# Tuning a minibinder against a Deinococcus S24/S26 peptidase domain protein

The binder covered a surface made of the target's N-terminal tail, the start of a helix, neighbouring strands and an arginine-bearing loop. The target was a Peptidase S24/S26A/S26B/S26C domain-containing protein from Deinococcus, possibly a single domain of it.

Target sequence: MRINPIVEKLKSGQEVTFKPRGNSMVPLIYSGQEVTLEPLTDQHVLKEKMIVYVQVAGNVYLHLISAIEGTRYQISNNRGRANGWVGRDRIYGVLKT

Starting minibinder, 89 residues: DEDAEMEALLREAAERGVKPTVSVGDKIYEDVTFTVKGYNLSVFRPGEKKPLTRLDLKDLHFLDIDEKGILTLVAQNGVLHVPVSKLNR

Co-folded model of the target and the binder:
Amino acid sequence: MRINPIVEKLKSGQEVTFKPRGNSMVPLIYSGQEVTLEPLTDQHVLKEKMIVYVQVAGNVYLHLISAIEGTRYQISNNRGRANGWVGRDRIYGVLKT
Amino acid sequence: DEDAEMEALLREAAERGVKPTVSVGDKIYEDVTFTVKGYNLSVFRPGEKKPLTRLDLKDLHFLDIDEKGILTLVAQNGVLHVPVSKLNR
């Protein structure tokens, strides 16, 4: 049984394209907008404002990095609500621009 | 609209009592039941009146039907797999 097909594709090293719904990332991502994620690799340098597919406390989000402290990354939506802090091992993919 | 068609299939599956599989965190629950009221999808373990979880149809990451007729719905807090191929008319 595939649990989360987006996460499974990213973990297999594949890009994934889908149309997320929701308004929490407007105007960076509009509801129904087609997005493509690339798998996180060692070559990615994670920076503030990058949009990532990430697990925070058991939930999975397509949200932005709002702060970086050492090896820890704060994940927030684009309405000022923080989801929490995670390490790199919780980030599955990065939004392609 | 393909999204509207998939939502209609989801609502029909709930009405006809199709039993999906849901994952919440690291746990998988087979043969659950679900209801759809507006954009709120509530999932129940067999015989329980308190929902196991609720998924918001306005905040989905993924909604697709595979070649085997399994509708997969990914929300932030869970993943639902609905065998919509069982909806024969």

All structures and binding outcomes here were computed, not measured.

Target residues are labelled as such; all others belong to the binder. Initially, Asp3 and Glu7 in the first helix formed salt bridges with target Arg21, while the loop spanning Leu57 to Leu60 hydrogen-bonded to target Arg21 and Gly22. His61 lay against target Tyr53 and Val60, and strands 6 to 8 covered the target's N-terminal segment. Each design was made from, and compared with, the best so far, called the baseline.

## Design 1: p.His61Gln/p.Phe62Pro/p.His81Ser

The p.His61Gln/p.Phe62Pro/p.His81Ser variant was predicted to bind much more weakly than the baseline. No reliable pose emerged. It removed three rings that had rested on the target, including Phe62 on target Pro5 and Ile6. Proline, lacking a backbone NH, may also have disrupted strand 6.

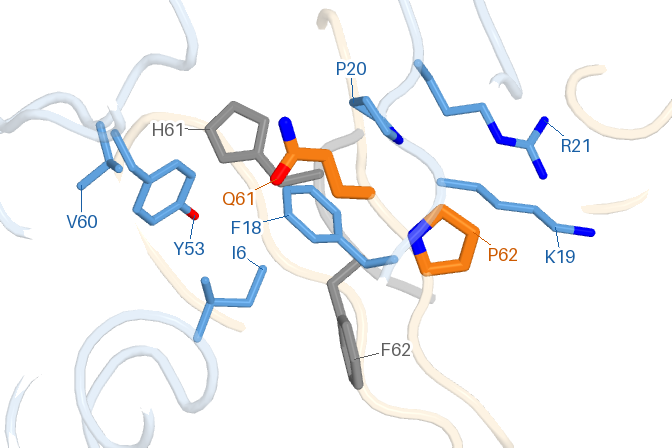
Replacements p.His61Gln/p.Phe62Pro near target Ile6, Tyr53 and Val60, with old side chains gray, new ones orange and target residues blue. The close-ups each come from a single predicted structure, whose polar contacts are dashed; the text follows the consensus of the predictions, so the two can differ.

## Design 2: p.Glu7Leu/p.Val79Ile

Next came p.Glu7Leu/p.Val79Ile, modelled as a far looser binder. Ile79 kept valine's contacts with target Ile3 and Asn4, but target Arg21 lost both its Glu7 salt bridge and its packing against Leu60, the likelier source of harm.

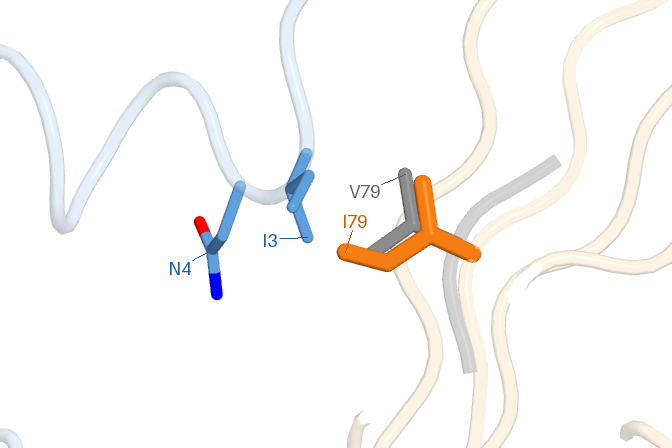
Replacement p.Val79Ile beside target Ile3 and Asn4.

## Design 3: p.His61Gly/p.Gln76Asp

With p.His61Gly/p.Gln76Asp, predicted binding weakened sharply, and the binder's placement became uncertain. Glycine could not reproduce histidine's hydrogen bond to target Tyr53. Loop residue Gln76 had bonded to target Val60 through its backbone, which aspartate could in principle still do.

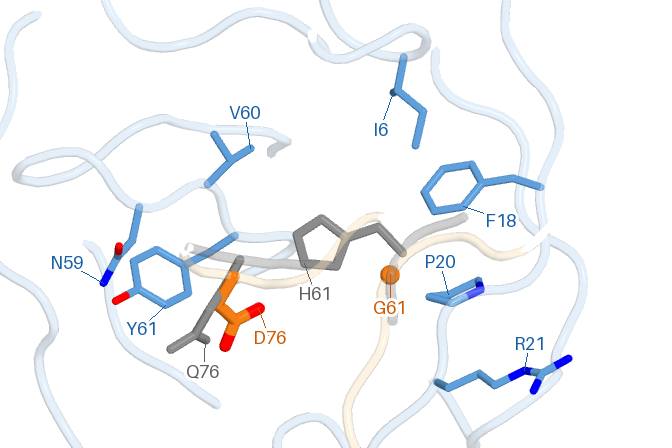
Replacements p.His61Gly/p.Gln76Asp near target Phe18, Val60 and Tyr61.

## Design 4: p.Leu57Glu/p.Val74Gln

The p.Leu57Glu/p.Val74Gln pair was flagged for a large predicted affinity loss, without a dependable pose. Val74 in strand 7 had nestled against target Asn4 and Pro5, where a longer polar chain may fit poorly. The new charge in the loop beside target Arg21 could also have mattered.

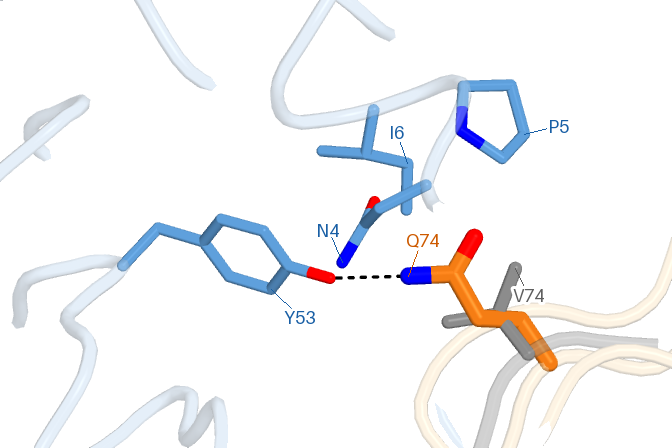
Replacement p.Val74Gln near target Asn4, Pro5 and Ile6.

## Design 5: p.Asp59Leu/p.Val74Asp

The p.Asp59Leu/p.Val74Asp variant was expected to show much weaker binding and could not be placed reliably. Asp59 had only grazed target Arg21 and Gly22, so the cost of burying a charge near target Pro5 seemed the more plausible cause.

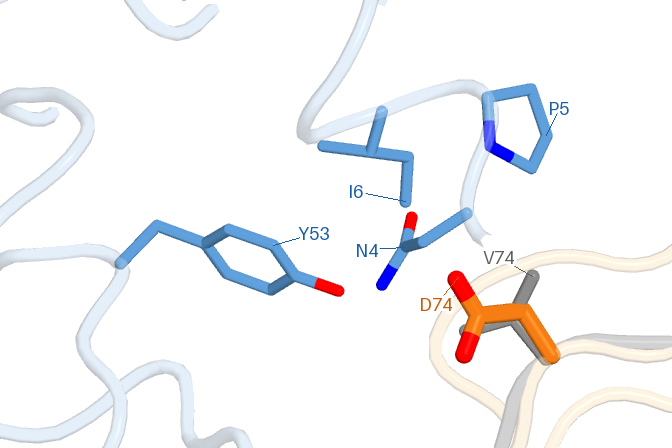
Replacement p.Val74Asp, laid onto the earlier pose, near target Asn4 and Pro5.

## Design 6: p.Leu57Trp/p.Asp59Ser/p.His81Asp

Evaluating p.Leu57Trp/p.Asp59Ser/p.His81Asp gave a looser predicted binder. In strand 8, Asp81 traded histidine's packing on target Met1 and Ile3 for a salt bridge with target Arg2. However, Trp57 lost the backbone hydrogen bond to target Arg21, and Thr72 left target Pro5, perhaps outweighing that bridge.

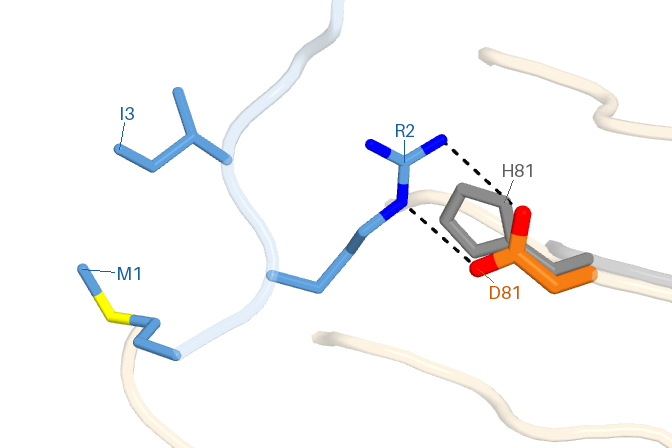
Replacement p.His81Asp beside target Met1, Arg2 and Ile3.

## Design 7: p.Asp59Asn/p.Thr72Val

With p.Asp59Asn/p.Thr72Val, computed binding held about steady. Asn59 merely brushed the target loop, and Val72 sat on target Pro5 as the similarly shaped threonine had. The starting design remained the baseline.

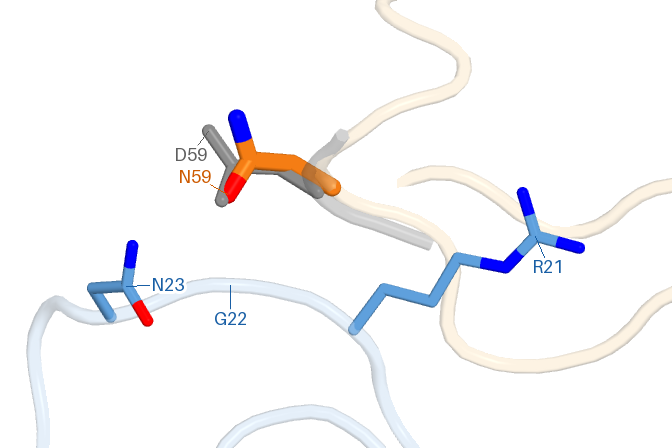
Replacement p.Asp59Asn near target Arg21, Gly22 and Asn23.

## Design 8: p.Phe62Tyr/p.Thr72Val

The p.Phe62Tyr/p.Thr72Val pair was flagged for a predicted affinity gain and became the baseline. Tyr62 kept an aromatic ring on target Pro5 and Ile6, Val72 offered that proline a fully nonpolar neighbour, and Ile28 gained packing on target Met1. Design 7 suggested that valine alone was insufficient, although tyrosine was never tested separately.

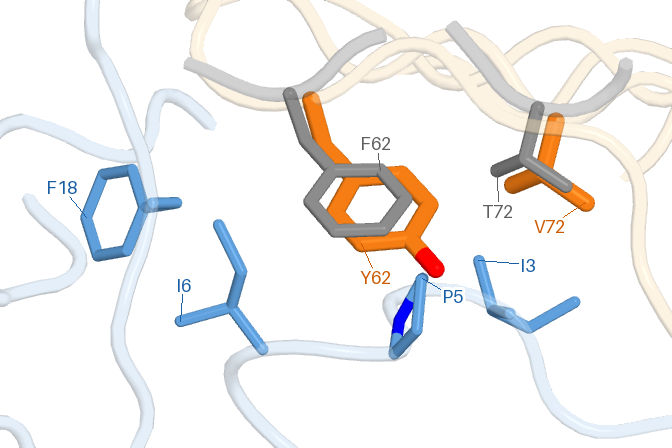
Replacements p.Phe62Tyr/p.Thr72Val near target Pro5 and Ile6.

## Design 9: p.Pro20Ala/p.Val72Thr

The p.Pro20Ala/p.Val72Thr variant was predicted to bind more weakly than the new baseline. Thr72 still touched target Pro5, but Ile28 lost target Met1. Either the restored hydroxyl suited the site less well, or removing Pro20, which had no stable target contact, loosened a binder loop; the contacts could not decide.

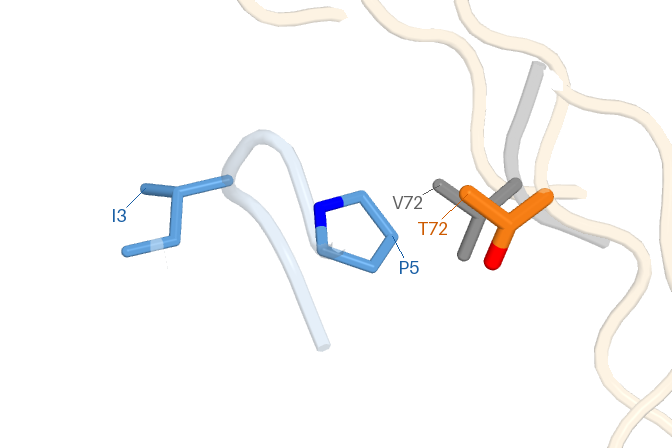
Replacement p.Val72Thr beside target Ile3 and Pro5.

## Design 10: p.Glu7Tyr/p.Lys58Asn/p.Tyr62His

Testing p.Glu7Tyr/p.Lys58Asn/p.Tyr62His produced a looser modelled binder. Asn58 preserved the backbone bond to target Gly22. Tyr7, however, gave up the salt bridge to target Arg21, and the smaller His62 only skimmed target Pro5 and Ile6, so two patches probably suffered together.

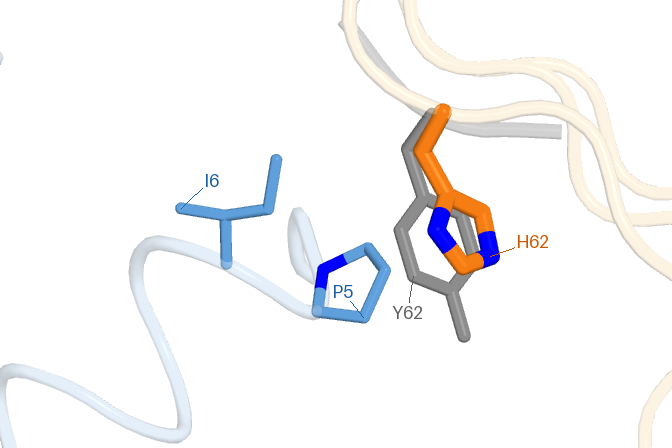
Replacement p.Tyr62His beside target Pro5 and Ile6.

## Design 11: p.Ile28Thr/p.Leu60Glu

With p.Ile28Thr/p.Leu60Glu, predicted binding fell steeply and the pose shifted. Thr28 in strand 2 let go of target Met1 and Ile3, while Glu60 met target Leu62 instead of target Arg21. His61 lost its hydrogen bond to target Tyr53. One or both original hydrophobic side chains may have kept the binder aligned.

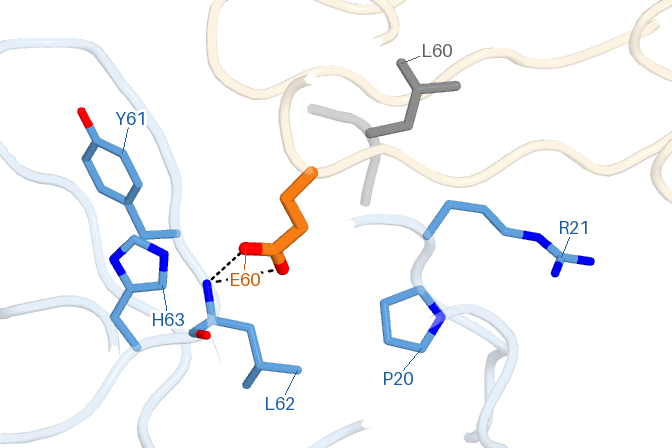
Replacement p.Leu60Glu near target Arg21 and Leu62, with the old binder laid onto the new pose.

## Design 12: p.Lys58Ala/p.Asp59Glu/p.His61Asn

The p.Lys58Ala/p.Asp59Glu/p.His61Asn set was flagged for a large computed affinity loss and yielded no trustworthy pose. Lys58 had bound through its backbone and Asp59 was peripheral, so suspicion fell on losing the histidine ring beside target Tyr53.

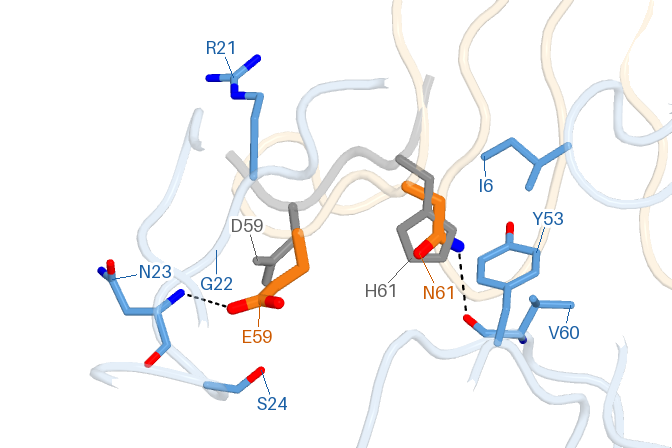
Replacements p.Asp59Glu/p.His61Asn near target Arg21, Gly22 and Tyr53.

## Design 13: p.His61Tyr/p.Val74Gln/p.Gln76Leu

The p.His61Tyr/p.Val74Gln/p.Gln76Leu variant was expected to bind far more weakly, and its pose was unresolved. Tyrosine may have been too bulky beside target Tyr53, but glutamine at binder position 74 had also featured in Design 4, and Leu76 altered the loop against target Tyr61.

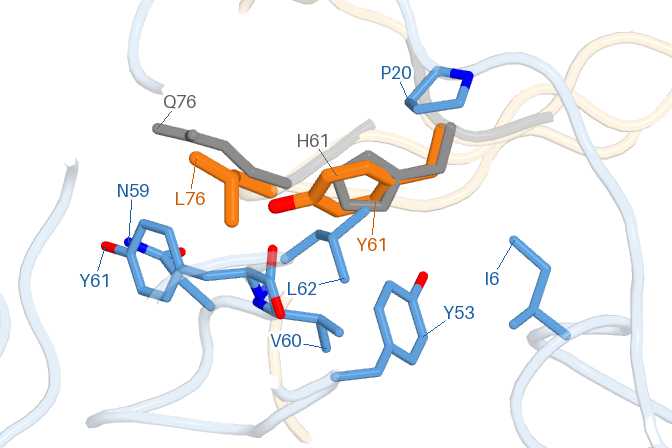
Replacements p.His61Tyr/p.Gln76Leu, laid onto the earlier pose, near target Tyr53, Val60 and Tyr61.

## Design 14: p.Leu41Ile/p.Gln76Asp/p.His81Asp

Next was p.Leu41Ile/p.Gln76Asp/p.His81Asp, modelled as a tighter binder and carried forward. Asp76 retained the backbone bond to target Val60 and packing on target Tyr61. Asp81 gave up histidine's hold on the tail, only grazing target Met1 and Arg2, and Ile41 in strand 4 made no lasting contact. These contacts did not explain the gain, though attraction to target Arg2 may have helped.

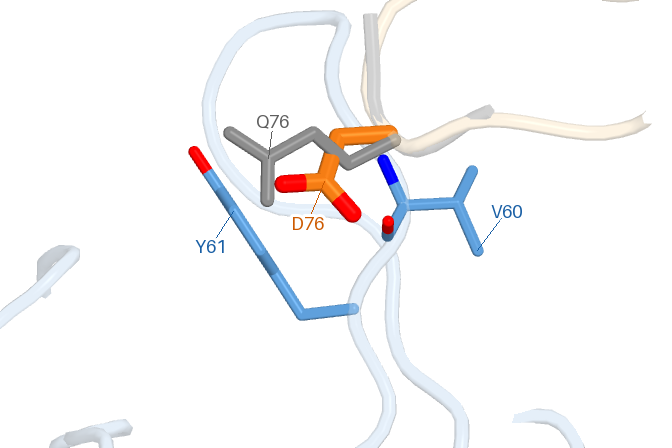
Replacement p.Gln76Asp beside target Val60 and Tyr61.

## Design 15: p.Asp3Glu/p.Glu30Lys/p.Thr53His

With p.Asp3Glu/p.Glu30Lys/p.Thr53His, predicted binding improved, giving a new baseline. Glu3 kept the salt bridge to target Arg21, while Lys30 and His53 had no consistent target contact. Elsewhere, Ser23, Leu60 and His61 gained packing on target Arg2, Arg21 and Phe18, respectively, although Val74 left target Pro5. Glutamate's longer reach may have let the binder settle better, but it was not isolated.

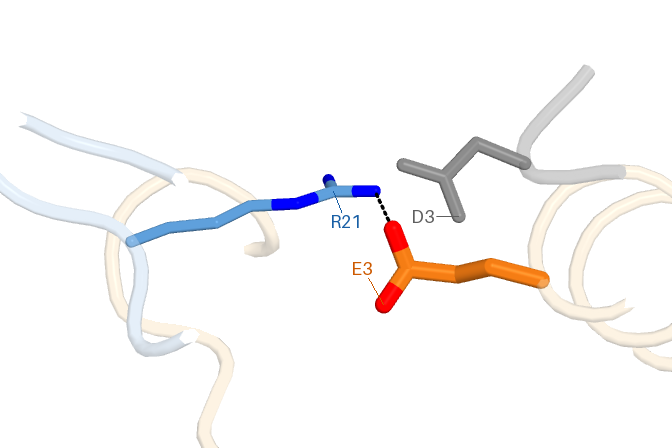
Replacement p.Asp3Glu beside target Arg21.

## Design 16: p.Leu57Ile/p.His61Asp/p.Tyr62Gln

The p.Leu57Ile/p.His61Asp/p.Tyr62Gln set was flagged for a steep predicted affinity loss, with no credible pose. The two rings of strand 6 had covered target Pro5, Ile6, Phe18, Tyr53 and Val60, a largely hydrophobic patch that aspartate and glutamine presumably matched poorly.

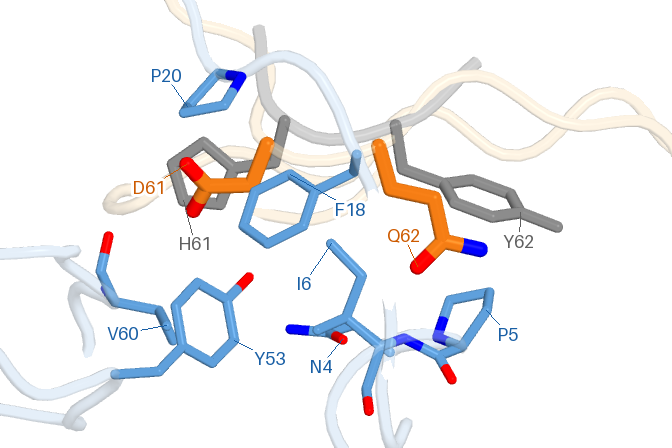
Replacements p.His61Asp/p.Tyr62Gln, laid onto the earlier pose, near target Pro5, Phe18 and Tyr53.

## Design 17: p.Glu7Leu/p.Val74Leu

The p.Glu7Leu/p.Val74Leu variant was predicted to show much weaker binding. Leu7 could not form the salt bridge with target Arg21. The larger Leu74 reached target Ile6, but Val72 lost target Pro5 and His61 lost target Phe18, possibly because the added bulk pushed them away.

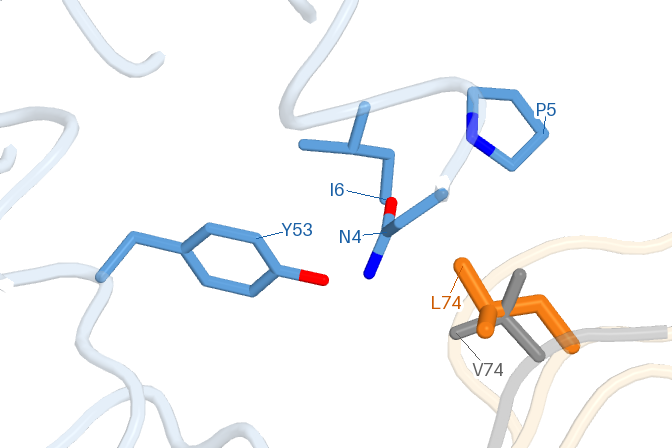
Replacement p.Val74Leu near target Asn4, Pro5 and Ile6.

## Design 18: p.Glu7Asp/p.Ser23Ala

Evaluating p.Glu7Asp/p.Ser23Ala gave a far looser computed binder. Asp7 kept the charge yet lost the salt bridge to target Arg21, suggesting that length mattered too. Ala23 in strand 1 also retained little of serine's contact with target Arg2.

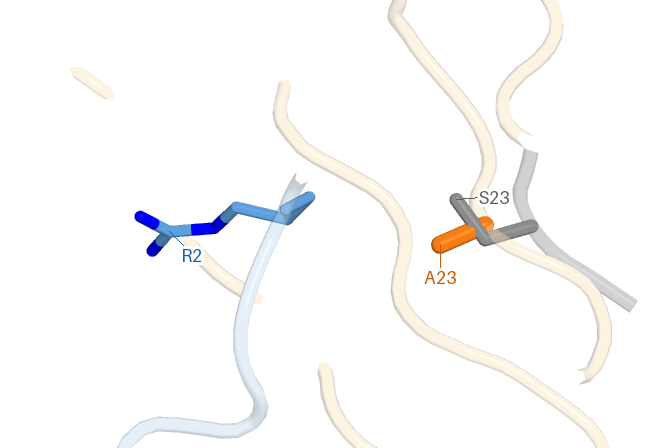
Replacement p.Ser23Ala beside target Arg2.

## Design 19: p.Ser23Trp/p.Gly25Phe/p.Asp76Tyr

With p.Ser23Trp/p.Gly25Phe/p.Asp76Tyr, predicted binding weakened greatly. All three rings found partners: Trp23 on target Arg2, Phe25 on target Gly58, and Tyr76 on target Asn59 and Tyr61. Yet His61 lost its packing on target Phe18 and Val60, so bulk at the rim may have unseated the centre.

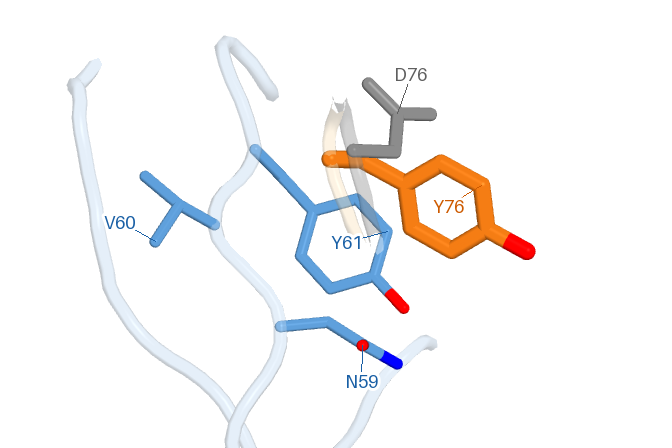
Replacement p.Asp76Tyr near target Asn59, Val60 and Tyr61.

## What this target wants from a binder

Design 15 was the overall best, combining the replacements of Designs 8, 14 and 15. It had a confidently modelled interface and was predicted to bind far better than the start.

Final sequence: DEEAEMEALLREAAERGVKPTVSVGDKIYKDVTFTVKGYNISVFRPGEKKPLHRLDLKDLHYLDIDEKGILVLVADNGVLDVPVSKLNR

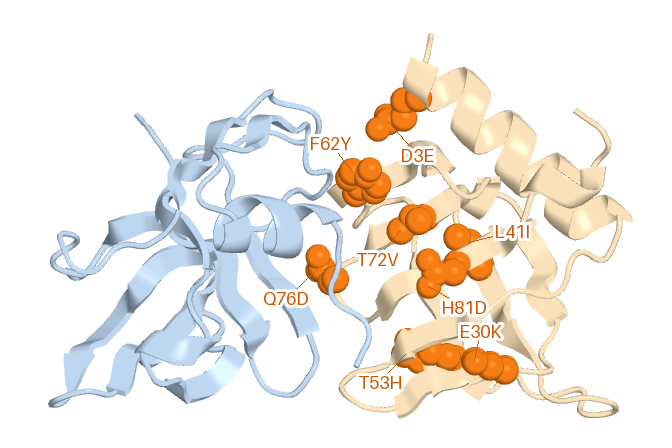
The final complex, with the target pale blue, the binder pale orange and side chains that differ from the start as orange spheres.

Because replacements always came in groups, preferences at single positions remained inferences. Around target Arg21, the predictions favored acids at binder positions 3 and 7, specifically glutamate at 7, with Leu60 alongside and the loop's backbone hydrogen bonds intact.

At the centre, they favored His61 against target Phe18, Tyr53 and Val60, a large aromatic such as Tyr62 on target Pro5 and Ile6, and compact valines at binder positions 72 and 74. The edges accommodated Asp76, bonded through its backbone to target Val60, and Asp81, which formed a salt bridge with target Arg2 in the final model.

The predictions disfavored every design that replaced Glu7 or His61, put a polar or larger side chain at binder position 74, made Ile28 and Leu60 polar together, or crowded the rim with several aromatic rings.